Side-Chain Preferences of a Nanobody Against a Pseudomonas Phage Tail Assembly Protein

The surface covered by the nanobody (VHH) on this Pseudomonas phage tail assembly protein is largely helical, with aromatic side chains lying among charged and polar ones. All structures and binding effects described here are computed, not measured, and may be mistaken.

Target sequence: MPSWLSVTTDQAVVTLTCPSEINGVSVDKLPLRSPTVGDVRAANRDAAGDAEQRELVLFASLAGAPIADLEGLKLVDFNRLQAGYFRMDQDDGI

Starting nanobody: QVQLQESGGGLVQAGGSLRLSCAASGHTFSIKVIGWFRQAPGKEREFVGAILRSEGLTSYADSVKDRFTISRDNAKNTVYLEMNNLKPEDTAVYYCAAMLYLAGSIRRPSEYDYWGQGTQVTVSS

Modelled complex:
């Protein structure tokens, strides 16, 4: 487990390499809640078959932030979010 | 477009080891996850393990945990599946697959966009 990643059953908390503005607040950590079936289905509907858009919609929902705020992250910090998601997907139970 | 080529399959005695390779070519920059799956005759394709390309994090099916290891060589655009302490029930065609966007379960074959042709692994008793 990398030092910048903390995963529990309910969420993954990612430490950012650079403080970023999320929901109008400068943060150095960004939590992603554990996805539900409903989250994935909602992202599918909103993305209209575009897998890249589906990823962004899903991550924005899990972070509780607008897509524009995620697009403002440094690429290395977005990769850290992907690592958090990957780790939470150890056993989806379905 | 992405192309995947598995290699390294063959016949091995129970308790033995094999290392499979998954060589990627084409637009490999877009690949986020490489997954390994296997399919025995008459069965559905089964998740074996996956690696997140950017960070090198790995995840494994419980049935292979502690026996199989996934690693990468980014310079060669190649992912490896090292299989140790092989059992006859590990006999299957092994596939690697590429996921371009993390928008579903890494354990589900339907979430992977590109697939290799497969390599046979046979474990004799």
């Amino acid at each position: 487990m990398p030092s910048w990643l903390s995963v529990t059953t309910d969420q993954a908390v990612v430490t950012l390499t650079c403080p970023s503005e999320i929901n109008g607040v400068s943060v150095d950590k960004l939590p992603l809640r554990s996805p539900t079936v409903g989250d994935v289905r909602a992202a599918n509907r909103d993305a209209a078959g575009d897998a890249e858009q589906r990823e962004l919609v899903l991550f924005a929902s899990l972070a509780g932030a607008p897509i524009a705020d995620l697009e403002g992250l440094k690429l290395v910090d977005f990769n850290r979010l992907q690592a958090g998601y990957f780790r939470m997907d150890q056993d989806d139970g379905i | 477009q992405v192309q995947l080529q598995e290699s390294g399959g063959g016949l091995v005695q129970a308790g033995g080891s094999l290392r499979l390779s998954c060589a990627a070519s084409g637009h490999t920059f877009s690949i986020k996850v490489i997954g390994w799956f296997r399919q025995a005759p008459g069965k559905e394709r089964e998740f074996v393990g996956a690696i997140l390309r950017s960070e090198g994090l790995t995840s494994y099916a419980d049935s292979v945990k502690d026996r199989f290891t996934i690693s990468r060589d980014n310079a060669k655009n190649t992912v490896y599946l090292e299989m140790n302490n092989l059992k006859p029930e590990d006999t299957a065609v092994y596939y690697c697959a590429a996921m371009l966007y993390l928008a579903g379960s890494i354990r589900r074959p339907s979430e992977y966009d590109y697939w290799g042709q497969g390599t046979q692994v046979t474990v004799s008793s």

Numbering is sequential along each chain rather than by an antibody scheme, and residues belong to the binder unless marked as the target's. In the starting model, V33 of CDR1, A50, L52, L57 and S59 of CDR2, and I106 of CDR3 gather around target F86. CDR3 also reaches target A51, E52, R54 and E55. Each variant is built on and compared with the current lead, initially this design, and its replacements are carried forward only if it takes the lead.

(1) E55->D with Y101->F is predicted to diminish binding. In CDR2, E55 rests against target W4, whereas the shorter aspartate only grazes target W4 and A83. In CDR3, F101 keeps the tyrosine's contacts with target A51, E52 and E55. Either the reduced reach or the missing hydroxyl could be responsible.

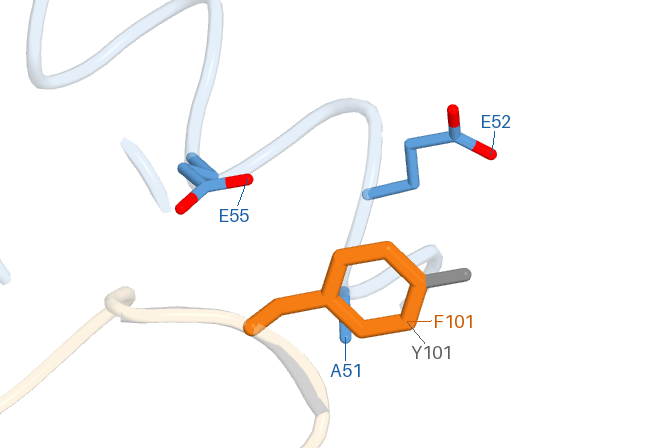
Y101->F beside target A51, E52 and E55, with the old side chain gray, the new one orange and target residues blue. Dashes in these pictures mark polar contacts in a single prediction; the description keeps to bonds found in a majority of the models.

(2) Combining S105->T and I106->Y in CDR3 is predicted to be severely damaging. In the current lead, S105 and the backbone of I106 hydrogen bond to target D89, and the isoleucine lies against target F86. The variant cannot be placed reliably on the target, so crowding by the tyrosine ring is only a conjecture.

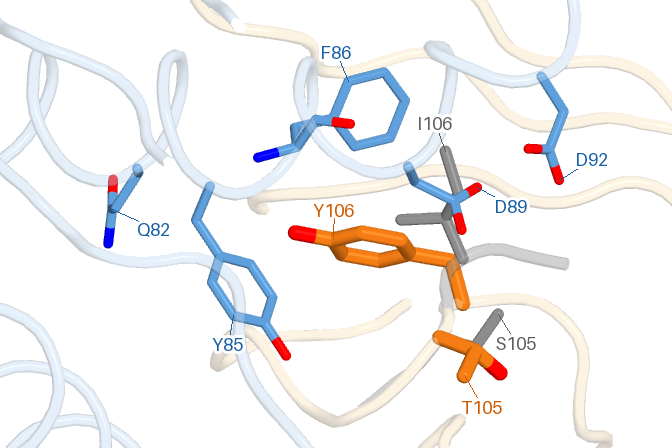
I106->Y and S105->T near target Y85, F86 and D89.

(3) With L57->S, Y101->Q and L102->F, predicted affinity decreases sharply. L57 touches target P2, A83, F86 and R87, but serine retains only the phenylalanine, while Q101 loses target E55. In CDR3, F102 touches more residues than leucine yet loses the backbone hydrogen bond to target E55. D62 also approaches the like-charged target D91. Any of these changes may contribute.

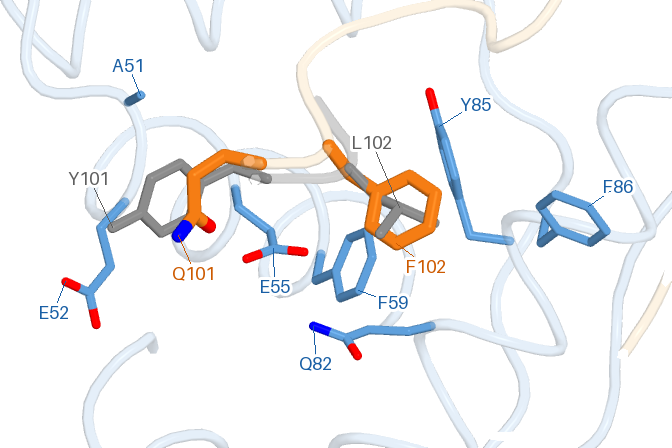
L102->F and Y101->Q with target A51, E52, E55, F59, Q82, Y85 and F86.

(4) S59->G together with I106->T is predicted to stabilize the complex, and this variant becomes the current lead. Threonine, branched like isoleucine, preserves the contacts with target F86 and D89, including the backbone bond, and adds hydrogen bonds to target D89 and Q90. G59 largely withdraws from target F86, and T58 loses its backbone bond to target R87. A hydroxyl plausibly suits this polar edge, although neither replacement is tested alone.

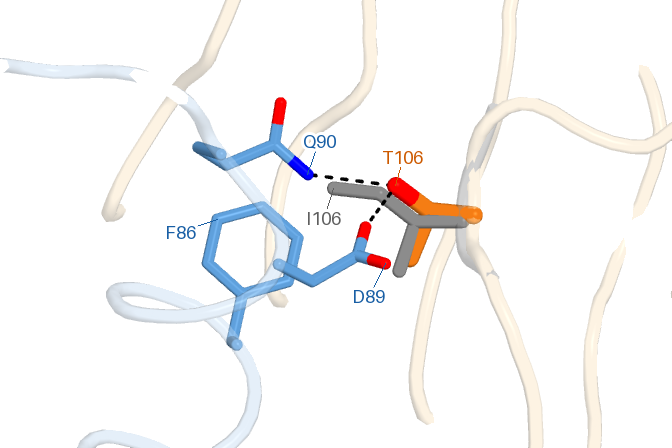
I106->T beside target F86, D89 and Q90.

(5) A variant carrying T58->Y and A103->H is predicted to bind more weakly. Position 58 in CDR2 only skims target F86 and R87 with either side chain. In CDR3, H103 keeps alanine's contact with target R54 and adds a hydrogen bond to it. The contacts do not explain the decline.

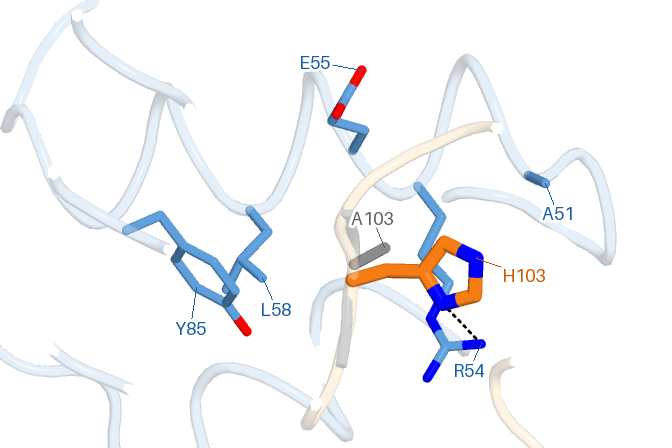
A103->H among target A51, R54, E55, L58 and Y85.

(6) L57->Y with G59->S is predicted to destabilize the complex markedly. Tyrosine keeps leucine's contacts with target P2, A83 and F86 and adds target R87, while the restored serine lies against target Q90. Elsewhere, L102 loses contact with target F59. Enlarging both CDR2 residues together may shift the fit, but the contacts offer no clear cause for so large a loss.

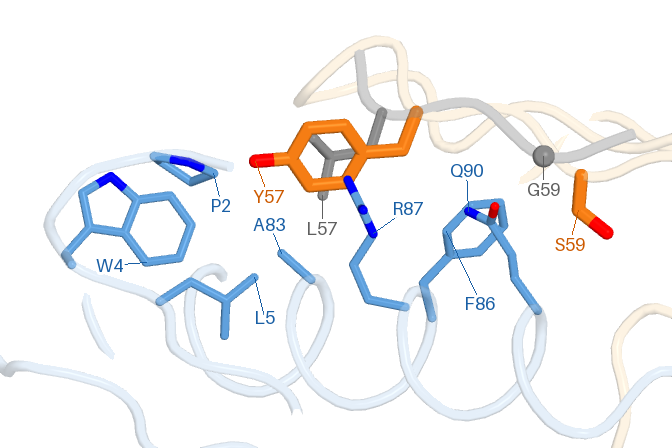
L57->Y and G59->S near target P2, A83, F86, R87 and Q90.

(7) The single replacement L52->F is predicted to boost binding and enters the current lead. Phenylalanine retains leucine's contacts with target A83 and F86 and extends to target Q82. The broader ring probably covers this face of the helix more fully, outweighing the contacts that L57 loses with target P2 and A83, and L102 with target F59.

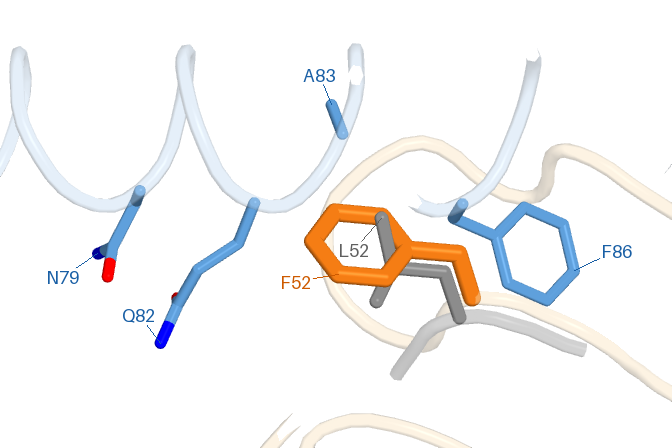
L52->F against target N79, Q82, A83 and F86.

(8) L57->Y, M99->L and Y101->H are together predicted to be advantageous, and all pass into the current lead. Where leucine touches only target F86, Y57 also reaches target R87 and Q90. H101 preserves the tyrosine's packing and adds a hydrogen bond to target E55, while position 99 in CDR3 makes no lasting target contact before or after. K32 gains hydrogen bonds to target N79 and Q82, and binder E55 trades target W4 for a salt bridge with target R87. Credit cannot be divided, but the contrast with variant 6 suggests that the effect of Y57 depends on, or is outweighed by, the residues accompanying it.

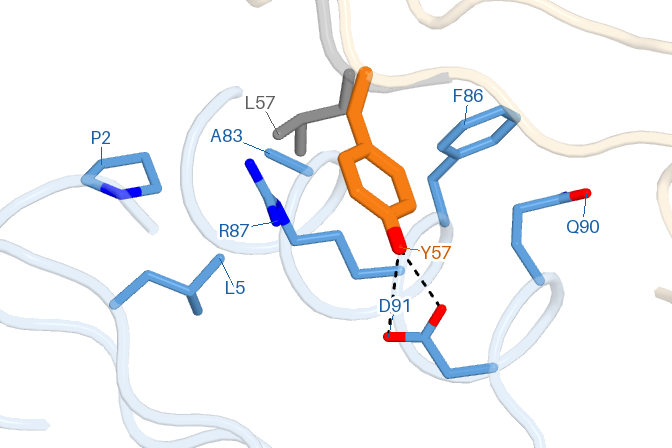
L57->Y near target P2, A83, F86, R87 and Q90.

(9) Introducing L102->F, G104->I and S105->Q into CDR3 is predicted to diminish binding greatly. In the current lead, L102 nestles among target F59, Q82, Y85 and F86, the G104 backbone bonds to target Y85, and S105 brushes target D89. No dependable arrangement emerges for the variant. A loop lying this close to the target may lack room for the added bulk.

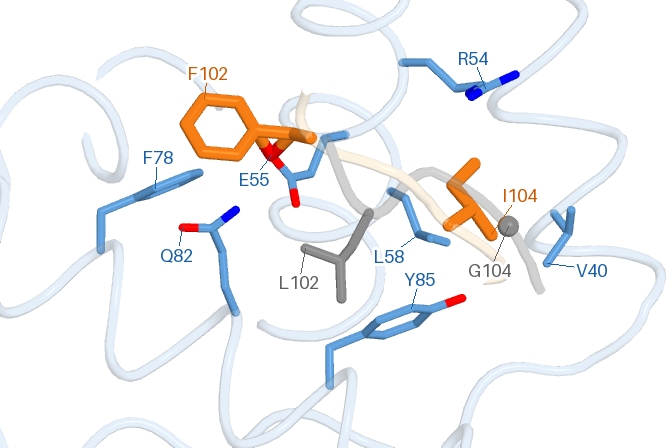
L102->F and G104->I with target R54, E55, L58, Q82 and Y85.

(10) For K32->F, A50->G and L102->T, predicted affinity decreases steeply. The modelled complex is too uncertain to supply new contacts. Chemically, phenylalanine cannot reproduce the lysine's hydrogen bonds to target N79 and Q82, glycine removes the methyl group touching target F86, and threonine offers less nonpolar surface than leucine. Their separate costs are unknown.

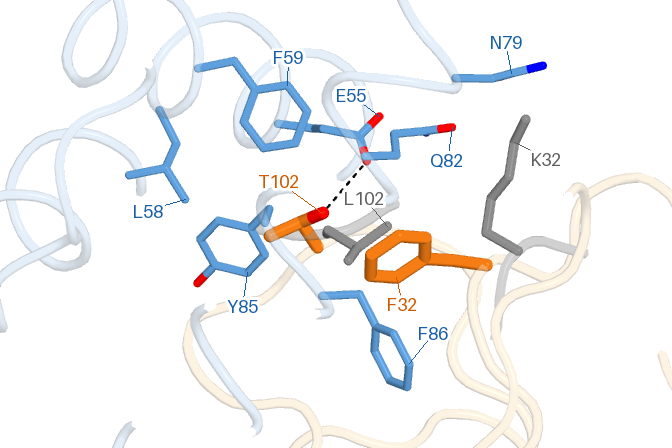
L102->T and K32->F among target E55, F59, N79, Q82, Y85 and F86.

(11) The variant with F52->H, Y57->K and L102->P is predicted to bind far more weakly. All the original side chains touch target F86, and their successors yield no trustworthy binding geometry. Greater polarity in CDR2 may suit this aromatic patch poorly, and proline could distort the backbone that bonds to target E55.

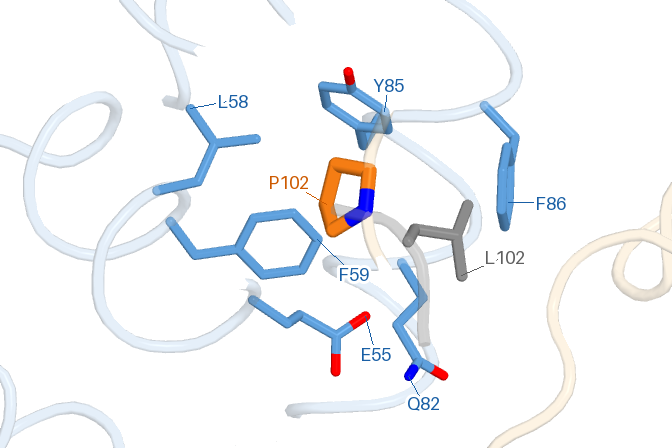
L102->P beside target E55, L58, F59, Q82, Y85 and F86.

(12) V33->M alone is predicted to be highly damaging. The compact CDR1 valine sits against target F86, whereas the methionine variant has no well-defined position on the target. Space around that ring is probably too limited for a longer side chain, even a hydrophobic one.

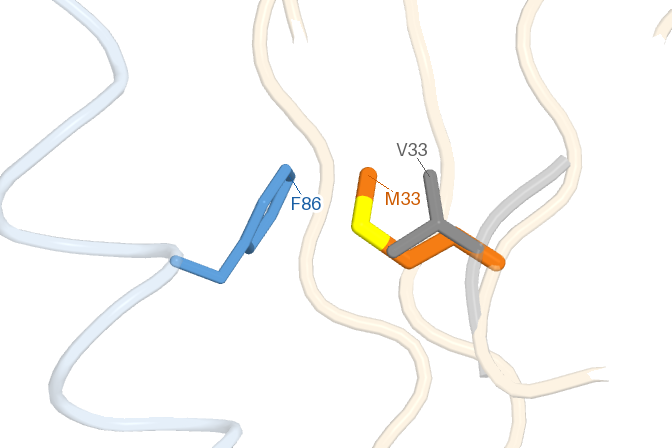
V33->M next to target F86.

(13) H101->N is predicted to be tolerated, with essentially no change, and the current lead keeps histidine. Asparagine reproduces both the packing against target A51, E52 and E55 and the hydrogen bond to the last of these, suggesting that a ring is unnecessary. K32 loses its hydrogen bonds to target N79 and Q82 without evident net cost.

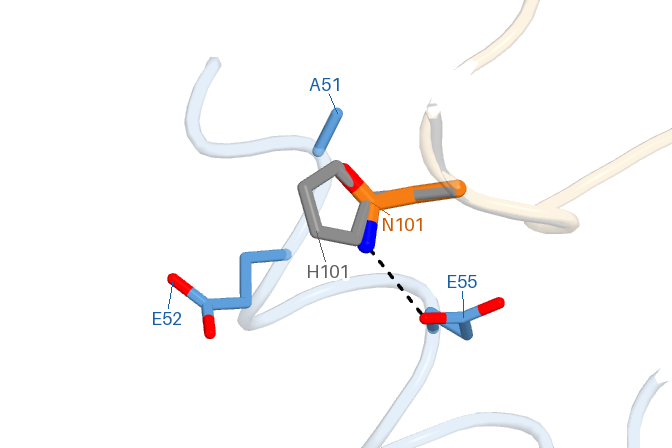
H101->N beside target A51, E52 and E55.

(14) Together, F52->A, T58->H and S105->V are predicted to destabilize the complex severely. F52 spans target N79, Q82, A83 and F86 in the current lead, while T58 and S105 make only glancing contacts. Removal of the ring is therefore a reasonable suspect, but it is not isolated, and the variant gives no reliable structure to inspect.

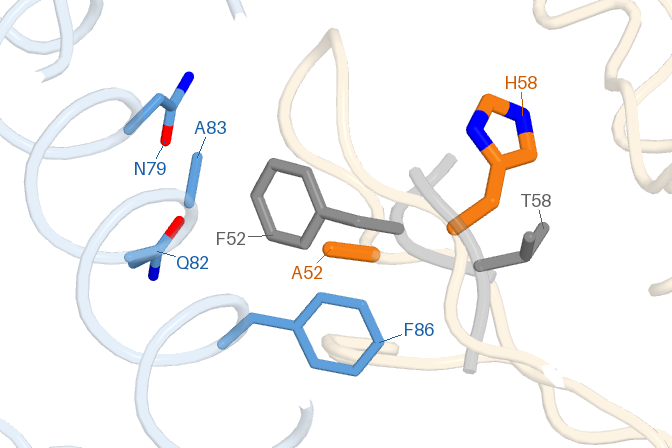
F52->A and T58->H with target N79, Q82, A83 and F86.

(15) With K32->Y in CDR1, predicted affinity decreases greatly. Lysine hydrogen bonds to target N79 and Q82, whereas tyrosine finds no stable partner. F52 and S54 also lose target N79, and the salt bridge from binder E55 to target R87 disappears, although R53 gains a bond to target Q82. Since variant 13 tolerates losing the lysine's bonds, wider disturbance by the ring seems the likelier cause.

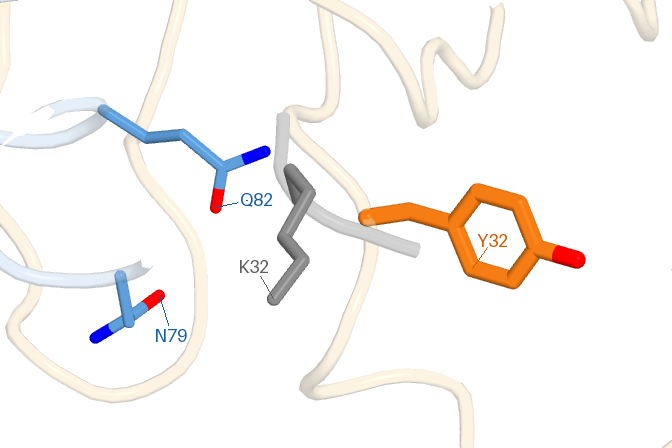
K32->Y near target N79 and Q82.

(16) The reversion F52->L is predicted to diminish binding. Leucine holds target A83 and F86 but no longer reaches target N79 or Q82, and hydrogen bonds from S54 and K32 to those respective residues lapse. This agrees with variant 7 and supports the inference that the ring's wider coverage matters.

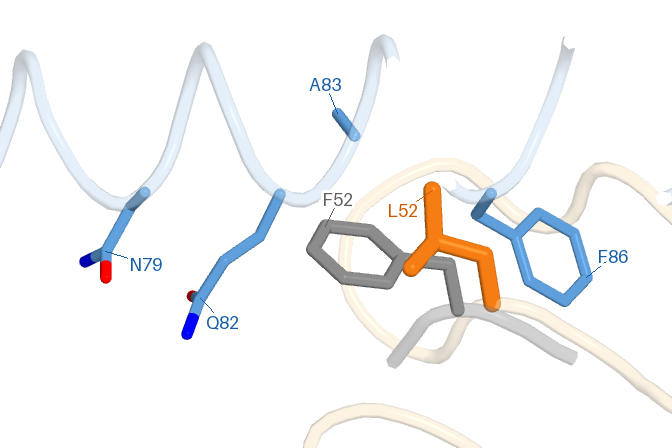
F52->L against target N79, Q82, A83 and F86.

(17) A variant combining K32->L, A103->Y and R107->H is predicted to bind much more weakly. In CDR3, Y103 reaches beyond target R54 to hydrogen bond with target N44 and the backbone of target V40, and H107 turns a marginal contact with target Q90 into a hydrogen bond. L32 still touches target Q82 but lacks lysine's bonds, while F52, binder E55 and Y57 lose their respective links to target N79, R87 and Q90. The new contacts may come at the expense of the established fit.

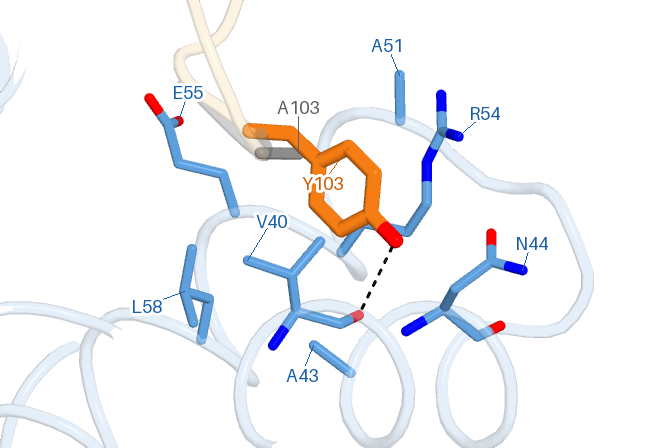
A103->Y among target V40, A43, N44 and R54.

(18) L102->W on its own is predicted to be severely damaging. Leucine fits among target F59, Q82, Y85 and F86 while its backbone bonds to target E55. With tryptophan, the binding arrangement is unresolved. The indole is probably too large for this recess, consistent with the poor predictions for the combinations containing F102.

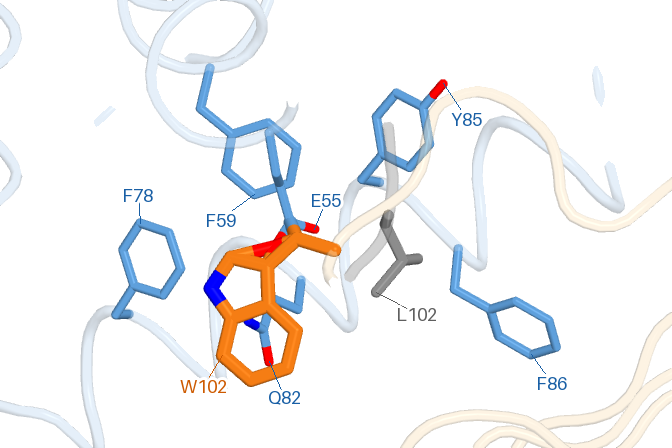
L102->W with target E55, F59, F78, Q82, Y85 and F86.

(19) Y57->N paired with H101->F is predicted to destabilize the complex. N57 retains target F86 and R87 and hydrogen bonds to the arginine, but gives up target Q90. F101 packs as histidine does yet cannot bond to target E55, and K32 loses its bond to target Q82. Reduced coverage, the missing donor or both may account for the decline.

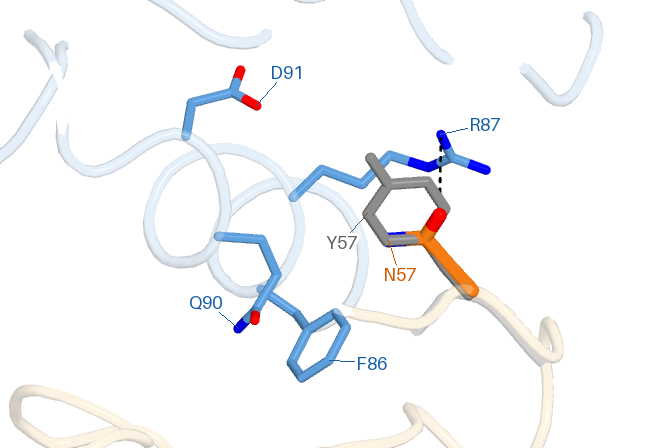
Y57->N beside target F86, R87, Q90 and D91.

The best design overall is variant 8, which is predicted to bind far more tightly than the starting nanobody and has a confidently modelled interface. It carries L52->F, L57->Y, S59->G, M99->L, Y101->H and I106->T.

Final nanobody: QVQLQESGGGLVQAGGSLRLSCAASGHTFSIKVIGWFRQAPGKEREFVGAIFRSEGYTGYADSVKDRFTISRDNAKNTVYLEMNNLKPEDTAVYYCAALLHLAGSTRRPSEYDYWGQGTQVTVSS

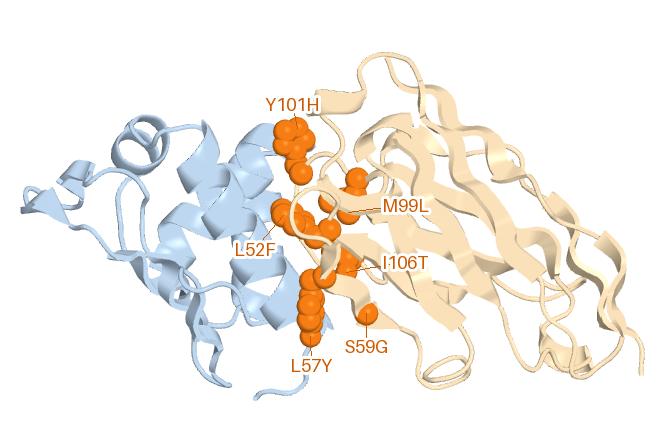
The whole final complex, with the target pale blue, the binder pale orange and side chains that differ from the start as orange spheres.

The predictions favor a binder that surrounds target F86 with closely fitted side chains: compact V33 and A50, aromatic F52 along the helix, and L102 in the recess beside target F59 and Y85. Single replacements support the choices at positions 33, 52 and 102, whereas Y57, G59 and L99 are supported only in combination.

Around this core, the predictions favor polar partners for the target's polar residues. These are threonine at 106 for target D89 and Q90, a hydrogen bond donor such as histidine or asparagine at 101 for target E55, and lysine at 32 beside target N79 and Q82. Salt bridges join binder E55 to target R87 and binder E111 to target R54, and the backbone at 102 and 104 bonds to target E55 and Y85. The predictions argue against extra bulk at 33 or 102, an aromatic ring at 32 and a smaller residue at 52. Larger residues at 103 appear only in variants predicted to bind more weakly despite their new hydrogen bonds, so added contacts alone are a poor guide on this surface.